The target is a YokE-like PH domain-containing protein from Macrococcus.

Target sequence: MNKFRQITASELFPTEQLGPEIYGTVHFQVGETSEFSGAYITTNERLFMNVDMGEKVYERVVGYNEMNDASLTDDGVLLDFHMGGIPMTNITKGDAEEFVDFVNHQIEKVKERQNKV

Starting nanobody, numbered sequentially rather than by an antibody scheme: EVQLVESGGGVVQPGGSLRLSCAASGSISSINIMYWYRQAAGIERELIATINNRDNTYYVDSVKGRFTISRDNSENTMYLQMNSLRAEDTGLYYCAAAKEWSPDGPPYWGQGTLVTVSS

Folding the sequences together gives this model.
Amino acid sequence: MNKFRQITASELFPTEQLGPEIYGTVHFQVGETSEFSGAYITTNERLFMNVDMGEKVYERVVGYNEMNDASLTDDGVLLDFHMGGIPMTNITKGDAEEFVDFVNHQIEKVKERQNKV
Amino acid sequence: EVQLVESGGGVVQPGGSLRLSCAASGSISSINIMYWYRQAAGIERELIATINNRDNTYYVDSVKGRFTISRDNSENTMYLQMNSLRAEDTGLYYCAAAKEWSPDGPPYWGQGTLVTVSS
């Protein structure tokens, strides 16, 4: 198994279900380094971002309300957050199209909920 | 490298308007998102608005509905239209830019332009 821990059932909300996941090379700048191995794991409630930073795995839970959209790129996916985009390239596990479709569906559901409130 | 130069700051009465500009130059073809931040005296710099290269915009709640971010790709310039200004909008306004998101924040910053809202 890779460095990334698995999401256990005890971490999920009662109605939360695991969705698609993808593994690949995540791009963002930290000091001199801009490419990291990562895993994105979805649920119907949130997105788990895991990034291997060498001595430590960076783990962040992100809400779909923080995102504009997700899209396919020539060699991977782009997650477009309000604060900037995070590309993943060289997908080694998972189905990029299925992942993007699922994420965009969840984003639309959150947008519809916010518009009605 | 990328150079950012803000302009348009000044003194305005409450309820007034200002339009800030941020001109970008240098290696700008790789810039995918631009930001407006502000810093009031005694507090940390805060993000107020973003615009990316697909024209998705984001605003923090305190400025939503009053401020509008936009850009003109032919001039490599970003704008912030600020309407219905309030005293709490006083501060130094910074333009920033990045290729992608970073936990360390944007790598490119302007020098800032001062906005004073006073009666």

All structures and binding outcomes here are computed predictions, with no measurements behind them.

The first variant carries Y35W in CDR1, where the binder's Tyr35 hydrogen-bonds to the backbone of target Met83. Predicted affinity after Y35W stands far below that of the starting design, which remains the incumbent. No reliable binding mode emerges. The indole lacks tyrosine's hydroxyl and may be too broad to sit against this stretch of backbone.

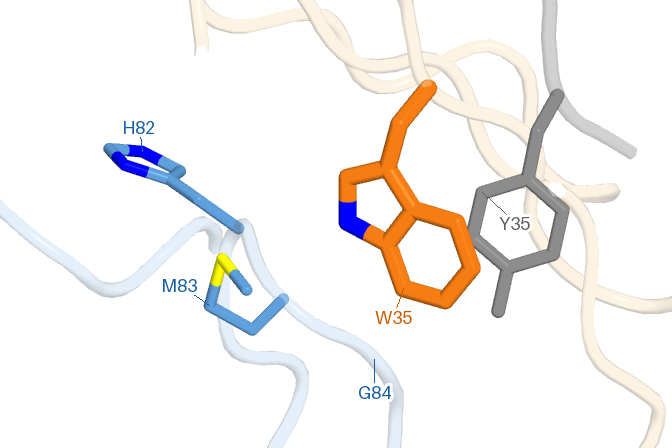
Y35W beside target His82, Met83 and Gly84, with the old side chain gray, the new one orange and target residues blue. Here and below, any dashes link polar atoms that lie close in one sampled model; some don't hold up in repeat predictions, and the text doesn't count them.

T50I/N52T/P103R alters two binder loops. In CDR2, Thr50 hydrogen-bonds to the backbone of target His82 and Asn52 to target Asp80; in CDR3, Pro103 rests against target Phe28 and Val30. Given these substitutions, the binder is predicted to bind worse, and they are dropped. Its placement becomes uncertain. Lost hydrogen bonds or a charge beside a nonpolar patch could each be responsible.

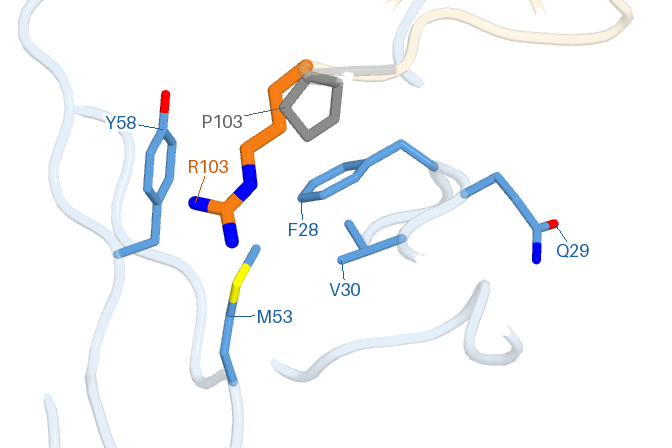
P103R overlaid on the earlier pose, near target Phe28, Gln29 and Val30.

N52Y/S102F/P103A again replaces the binder's Asn52 and Pro103, together with Ser102, which hydrogen-bonds to the backbone of target Gln29. The predicted outcome is a large loss of affinity, so the incumbent stays. The complex is poorly defined. Two small polar side chains become bulky rings while CDR3 loses a stiffening proline, and any of these changes might disturb the fit.

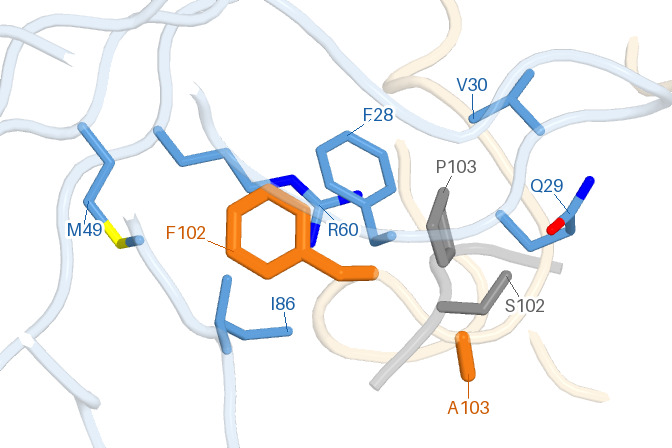
S102F and P103A with target Phe28, Gln29, Val30 and Ile86.

N56W replaces a CDR2 asparagine that lies against target Asn68 and hydrogen-bonds to target Asp80. Modelled affinity falls far below the incumbent's, and Asn56 is kept. With no dependable pose to inspect, one tentative explanation is that the large fused ring fits this polar patch poorly.

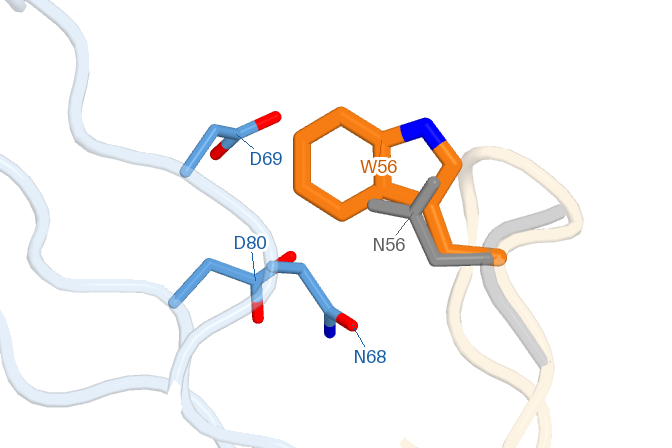
N56W superimposed on the earlier pose, with target Asn68, Asp69 and Asp80.

Y35N/N56F/Y58Q changes the binder's Tyr35, bonded to the target's Met83 backbone, its Asn56, which meets target Asn68 and Asp80, and its Tyr58, which leans on target His82 from CDR2. This variant is expected to bind far worse and is set aside. It finds no clear seat on the target. Shortening both tyrosines may leave their partners out of reach, and phenylalanine offers no side-chain hydrogen bond, but these effects cannot be separated.

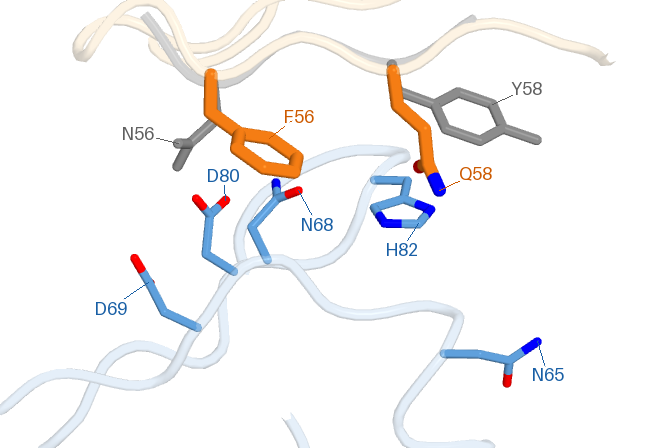
Y58Q and N56F placed on the earlier pose, near target Asn68, Asp80 and His82.

R54H/Y58H/S102L replaces Arg54 in CDR2, which forms salt bridges with target Asp69 and Asp80, along with the binder's Tyr58 and Ser102, the partners of target His82 and Gln29. The prediction is a large loss of affinity, leaving the incumbent in place. No trustworthy contacts can be assigned. Histidine is shorter than arginine and mostly neutral, so weaker pairing with the aspartates is one possible contributor.

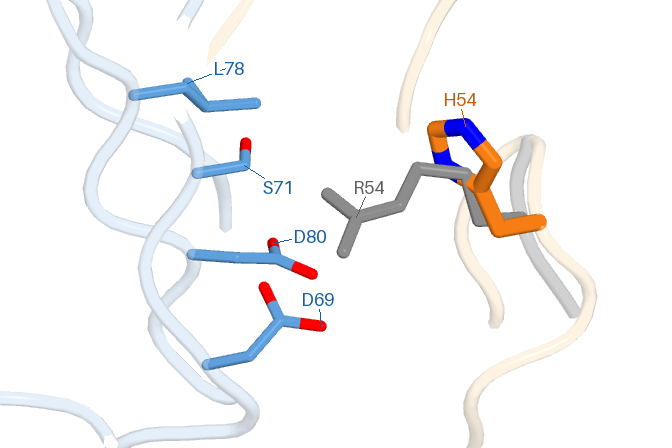
R54H overlaid on the earlier pose, with target Asp69, Ser71 and Asp80.

R54K/E100Y/W101F changes the same salt-bridging arginine and two CDR3 residues. The binder's Glu100 touches target Phe28, while its Trp101 sits against target Phe28, Met83, Gly84 and Ile86 and pairs backbone to backbone with Gly85. Predicted affinity stands far above that of the starting design, and this variant becomes the incumbent.

Lys54 keeps the bridge to target Asp69 only, Phe101 preserves the tryptophan's contacts, and Tyr100 lies against target Gly85 and Pro87. A flat ring plausibly suits that glycine and proline surface, though this variant alone cannot assign the credit.

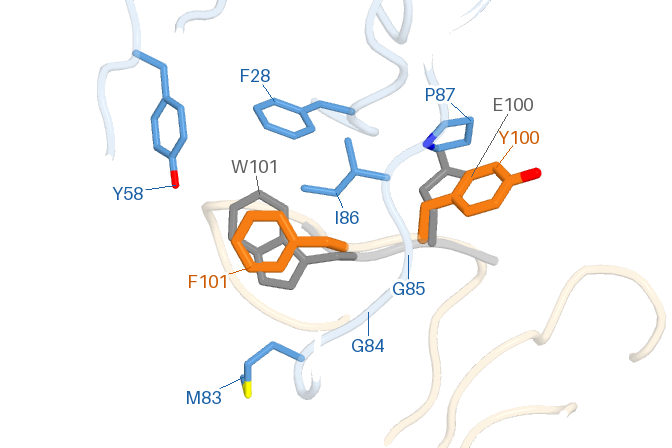
W101F and E100Y among target Phe28, Met83, Gly85, Ile86 and Pro87.

I33Q/Y35V/F101W restores tryptophan at the target's Phe28 and Ile86 patch and alters CDR1. There, Ile33 contacts target Met83 and Gly84, and Tyr35 now touches Met83 as well as bonding to its backbone. With these substitutions the binder is expected to bind worse, and none is retained. Gln33 keeps the isoleucine's contacts and bonds to the backbone of target His82, and Trp101 additionally reaches target Tyr58, but Val35 makes no lasting contact. Losing the tyrosine may outweigh the additions.

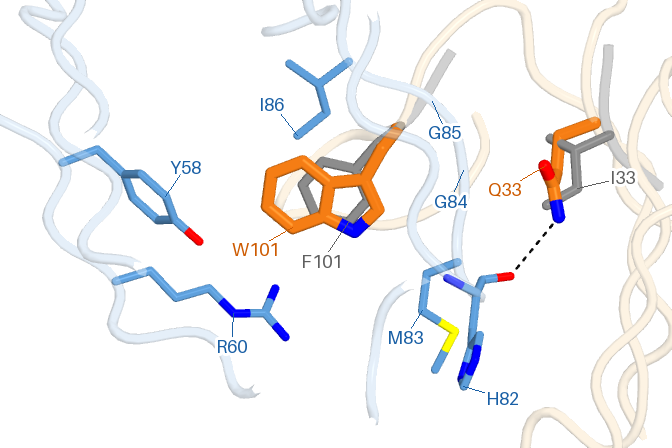
F101W and I33Q with target Tyr58, His82, Met83 and Gly84.

F101W alone exchanges the ring that contacts target Phe28, Met83, Gly84 and Ile86. The predicted outcome is essentially no change in affinity, so Phe101 stays. Trp101 keeps those contacts and the backbone bond to target Gly85, and adds target Tyr58, while the binder's Tyr35 loses its packing against Met83. Either ring appears adequate, which points to the CDR1 substitutions as the source of the preceding loss.

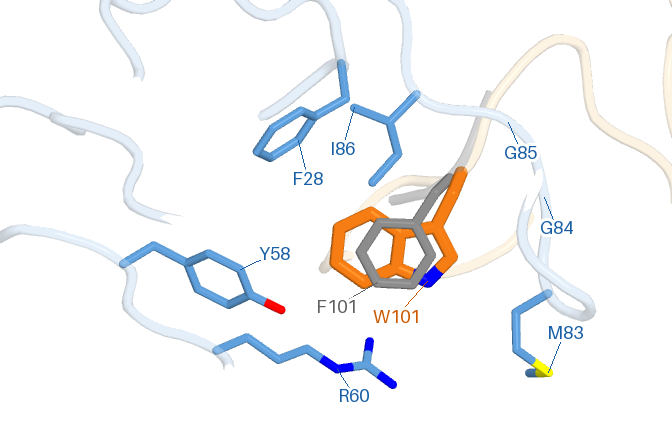
F101W beside target Phe28, Tyr58, Met83 and Ile86.

Y35R puts arginine in place of the CDR1 tyrosine that both touches target Met83 and bonds to its backbone. Computed affinity lies far below the incumbent's, and the substitution is rejected. Arg35 makes both of the same interactions, so the contacts do not explain the loss. Partly burying a flexible, charged side chain beside methionine may be costly.

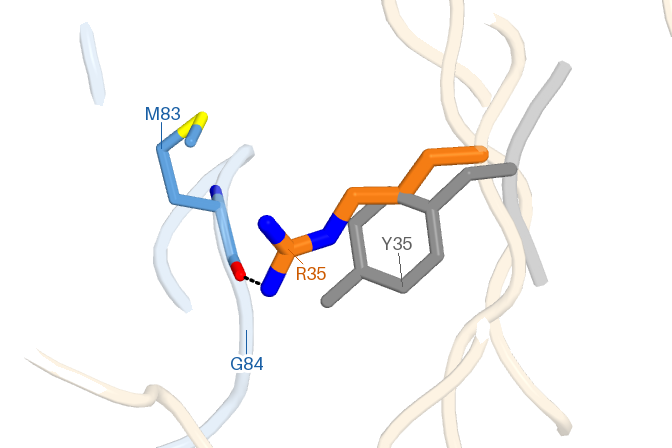
Y35R next to target Met83 and Gly84.

K54R returns arginine to the CDR2 position where lysine pairs with target Asp69. The binder is predicted to bind about as well as before, and Lys54 is retained. Arg54 bridges to both Asp69 and Asp80 of the target without evident benefit. A long, positively charged side chain of either kind seems sufficient.

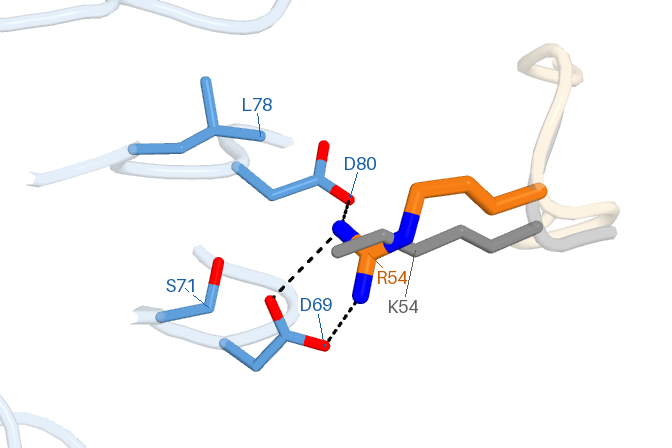
K54R with target Asp69, Ser71 and Asp80.

Y100E restores glutamate where the binder's Tyr100 covers target Gly85 and Pro87. The prediction is a loss of affinity, so the tyrosine stays. Glu100 touches target His27 and Pro87 and bonds through its backbone to Gln29, and the binder's Pro103 gains contact with target Val30. Position 100 no longer covers Gly85, however, suggesting that the ring's packing is worth more. Of the three substitutions adopted together, only this one carries a predicted cost when reversed singly.

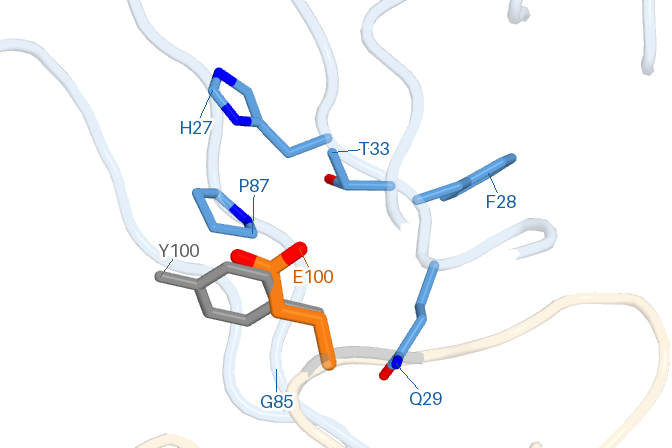
Y100E near target His27, Gln29, Gly85 and Pro87.

Y35P replaces the binder's tyrosine at target Met83 with proline. Predicted affinity stands below that of the incumbent, which is unchanged. Pro35, like valine before it, has no persistent contact with the target, probably because it is too short and lacks a hydrogen-bond donor.

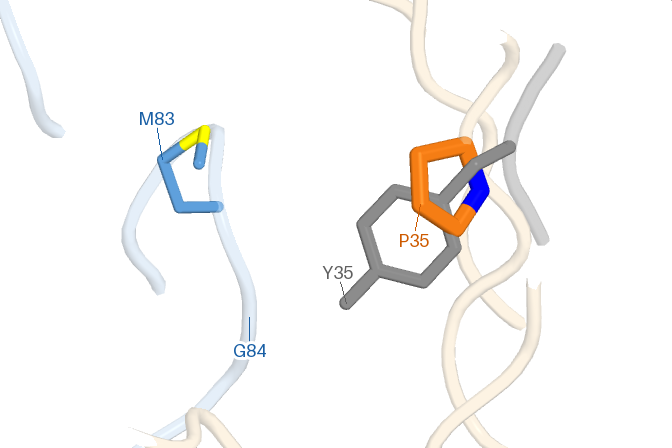
Y35P beside target Met83 and Gly84.

I33P alters the CDR1 isoleucine that rests on target Met83 and Gly84. Given this substitution, the binder is expected to bind far worse, and Ile33 is kept. Pro33 touches only Gly84. Reduced nonpolar cover for the methionine is a likely cause, and proline may also distort the loop.

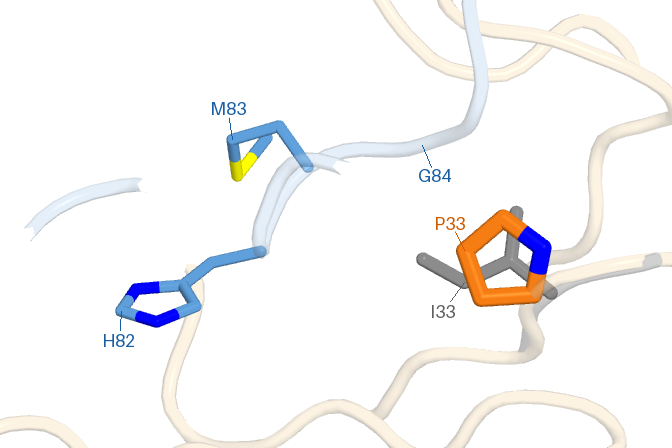
I33P with target His82, Met83 and Gly84.

N56Y changes the CDR2 asparagine, which in the incumbent touches only target Asn68. The predicted outcome is a gain of affinity, and the variant becomes the incumbent. Tyr56 lies against target Asn68 and Asp69 and hydrogen-bonds to the latter. Elsewhere in the binder, Lys54 gains a salt bridge to target Asp80 and Pro103 a contact with target Val30.

Tyrosine may suit this patch by combining a modest ring with a polar tip. Tryptophan's earlier result suggests that bulk alone is not enough, although it was tried in the starting design.

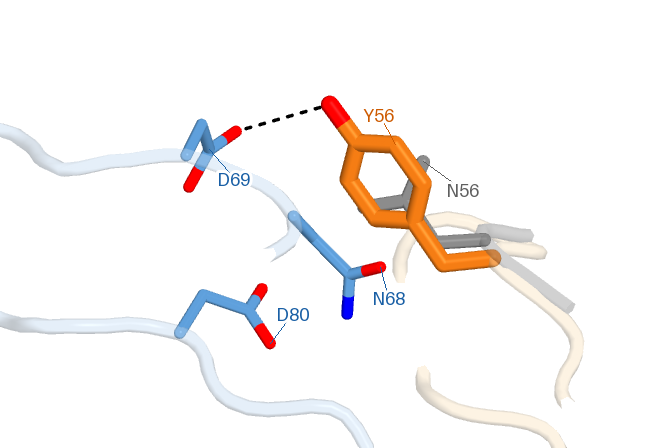
N56Y beside target Asn68, Asp69 and Asp80.

I33R/Y35V/Y56S replaces both CDR1 residues that hold target Met83, and the new tyrosine at target Asn68 and Asp69. Modelled affinity drops far below the incumbent's, and the variant is discarded. No well-defined complex results. Removing two rings and placing a charge near the methionine could weaken both sites, but no single substitution can be blamed.

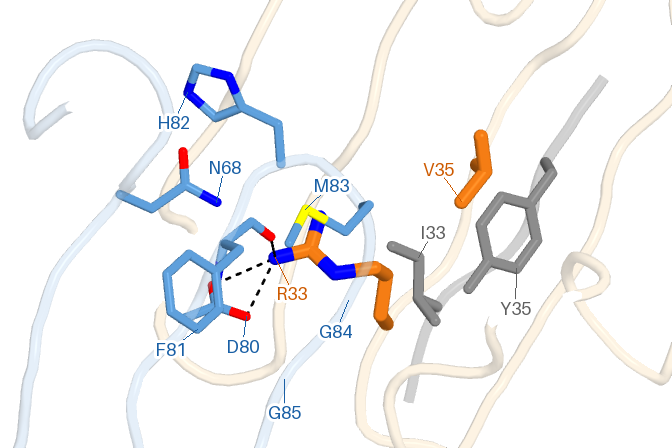
I33R and Y35V near target His82, Met83 and Gly84.

The best design overall carries R54K/N56Y/E100Y/W101F. It is predicted to bind far better than the starting nanobody, and its interface is modelled with confidence.

Final sequence: EVQLVESGGGVVQPGGSLRLSCAASGSISSINIMYWYRQAAGIERELIATINNKDYTYYVDSVKGRFTISRDNSENTMYLQMNSLRAEDTGLYYCAAAKYFSPDGPPYWGQGTLVTVSS

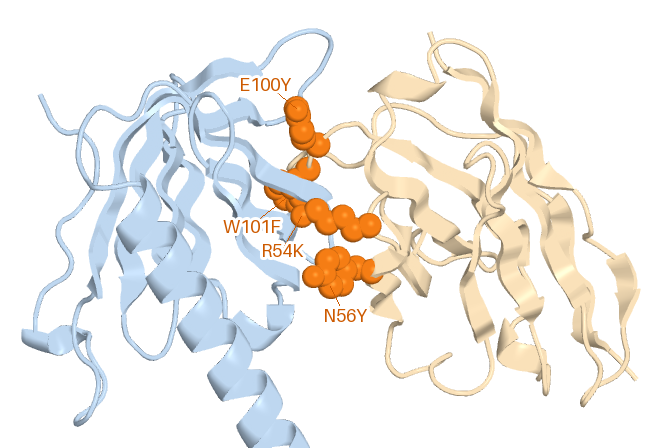
The whole final complex, with the target pale blue, the binder pale orange and side chains that differ from the start as orange spheres.

The predictions favor a binder that covers the target from Met83 to Pro87, and the nearby Phe28, with nonpolar and aromatic side chains. In CDR1 this means Ile33 and Tyr35, which join framework Leu47 around target Met83; every variant that replaces Tyr35 fares worse. In CDR3, tyrosine is preferred to glutamate at position 100, and either phenylalanine or tryptophan serves at 101. The binder's Pro103 meets target Phe28, Val30 and Tyr58, while its residues 99 to 102 hydrogen-bond with target Gln29.

At the target's polar patch of Asn68, Asp69 and Asp80, the predictions favor lysine or arginine at binder position 54 and tyrosine at 56. The binder's Thr50, Asn52, Tyr58, Ser102 and Pro103 are reasonable to keep, although they are changed only in combinations, so their individual worth is unresolved. The substitutions to avoid are proline at 33 or 35, tryptophan at 35 or 56, and arginine or a short side chain at 35.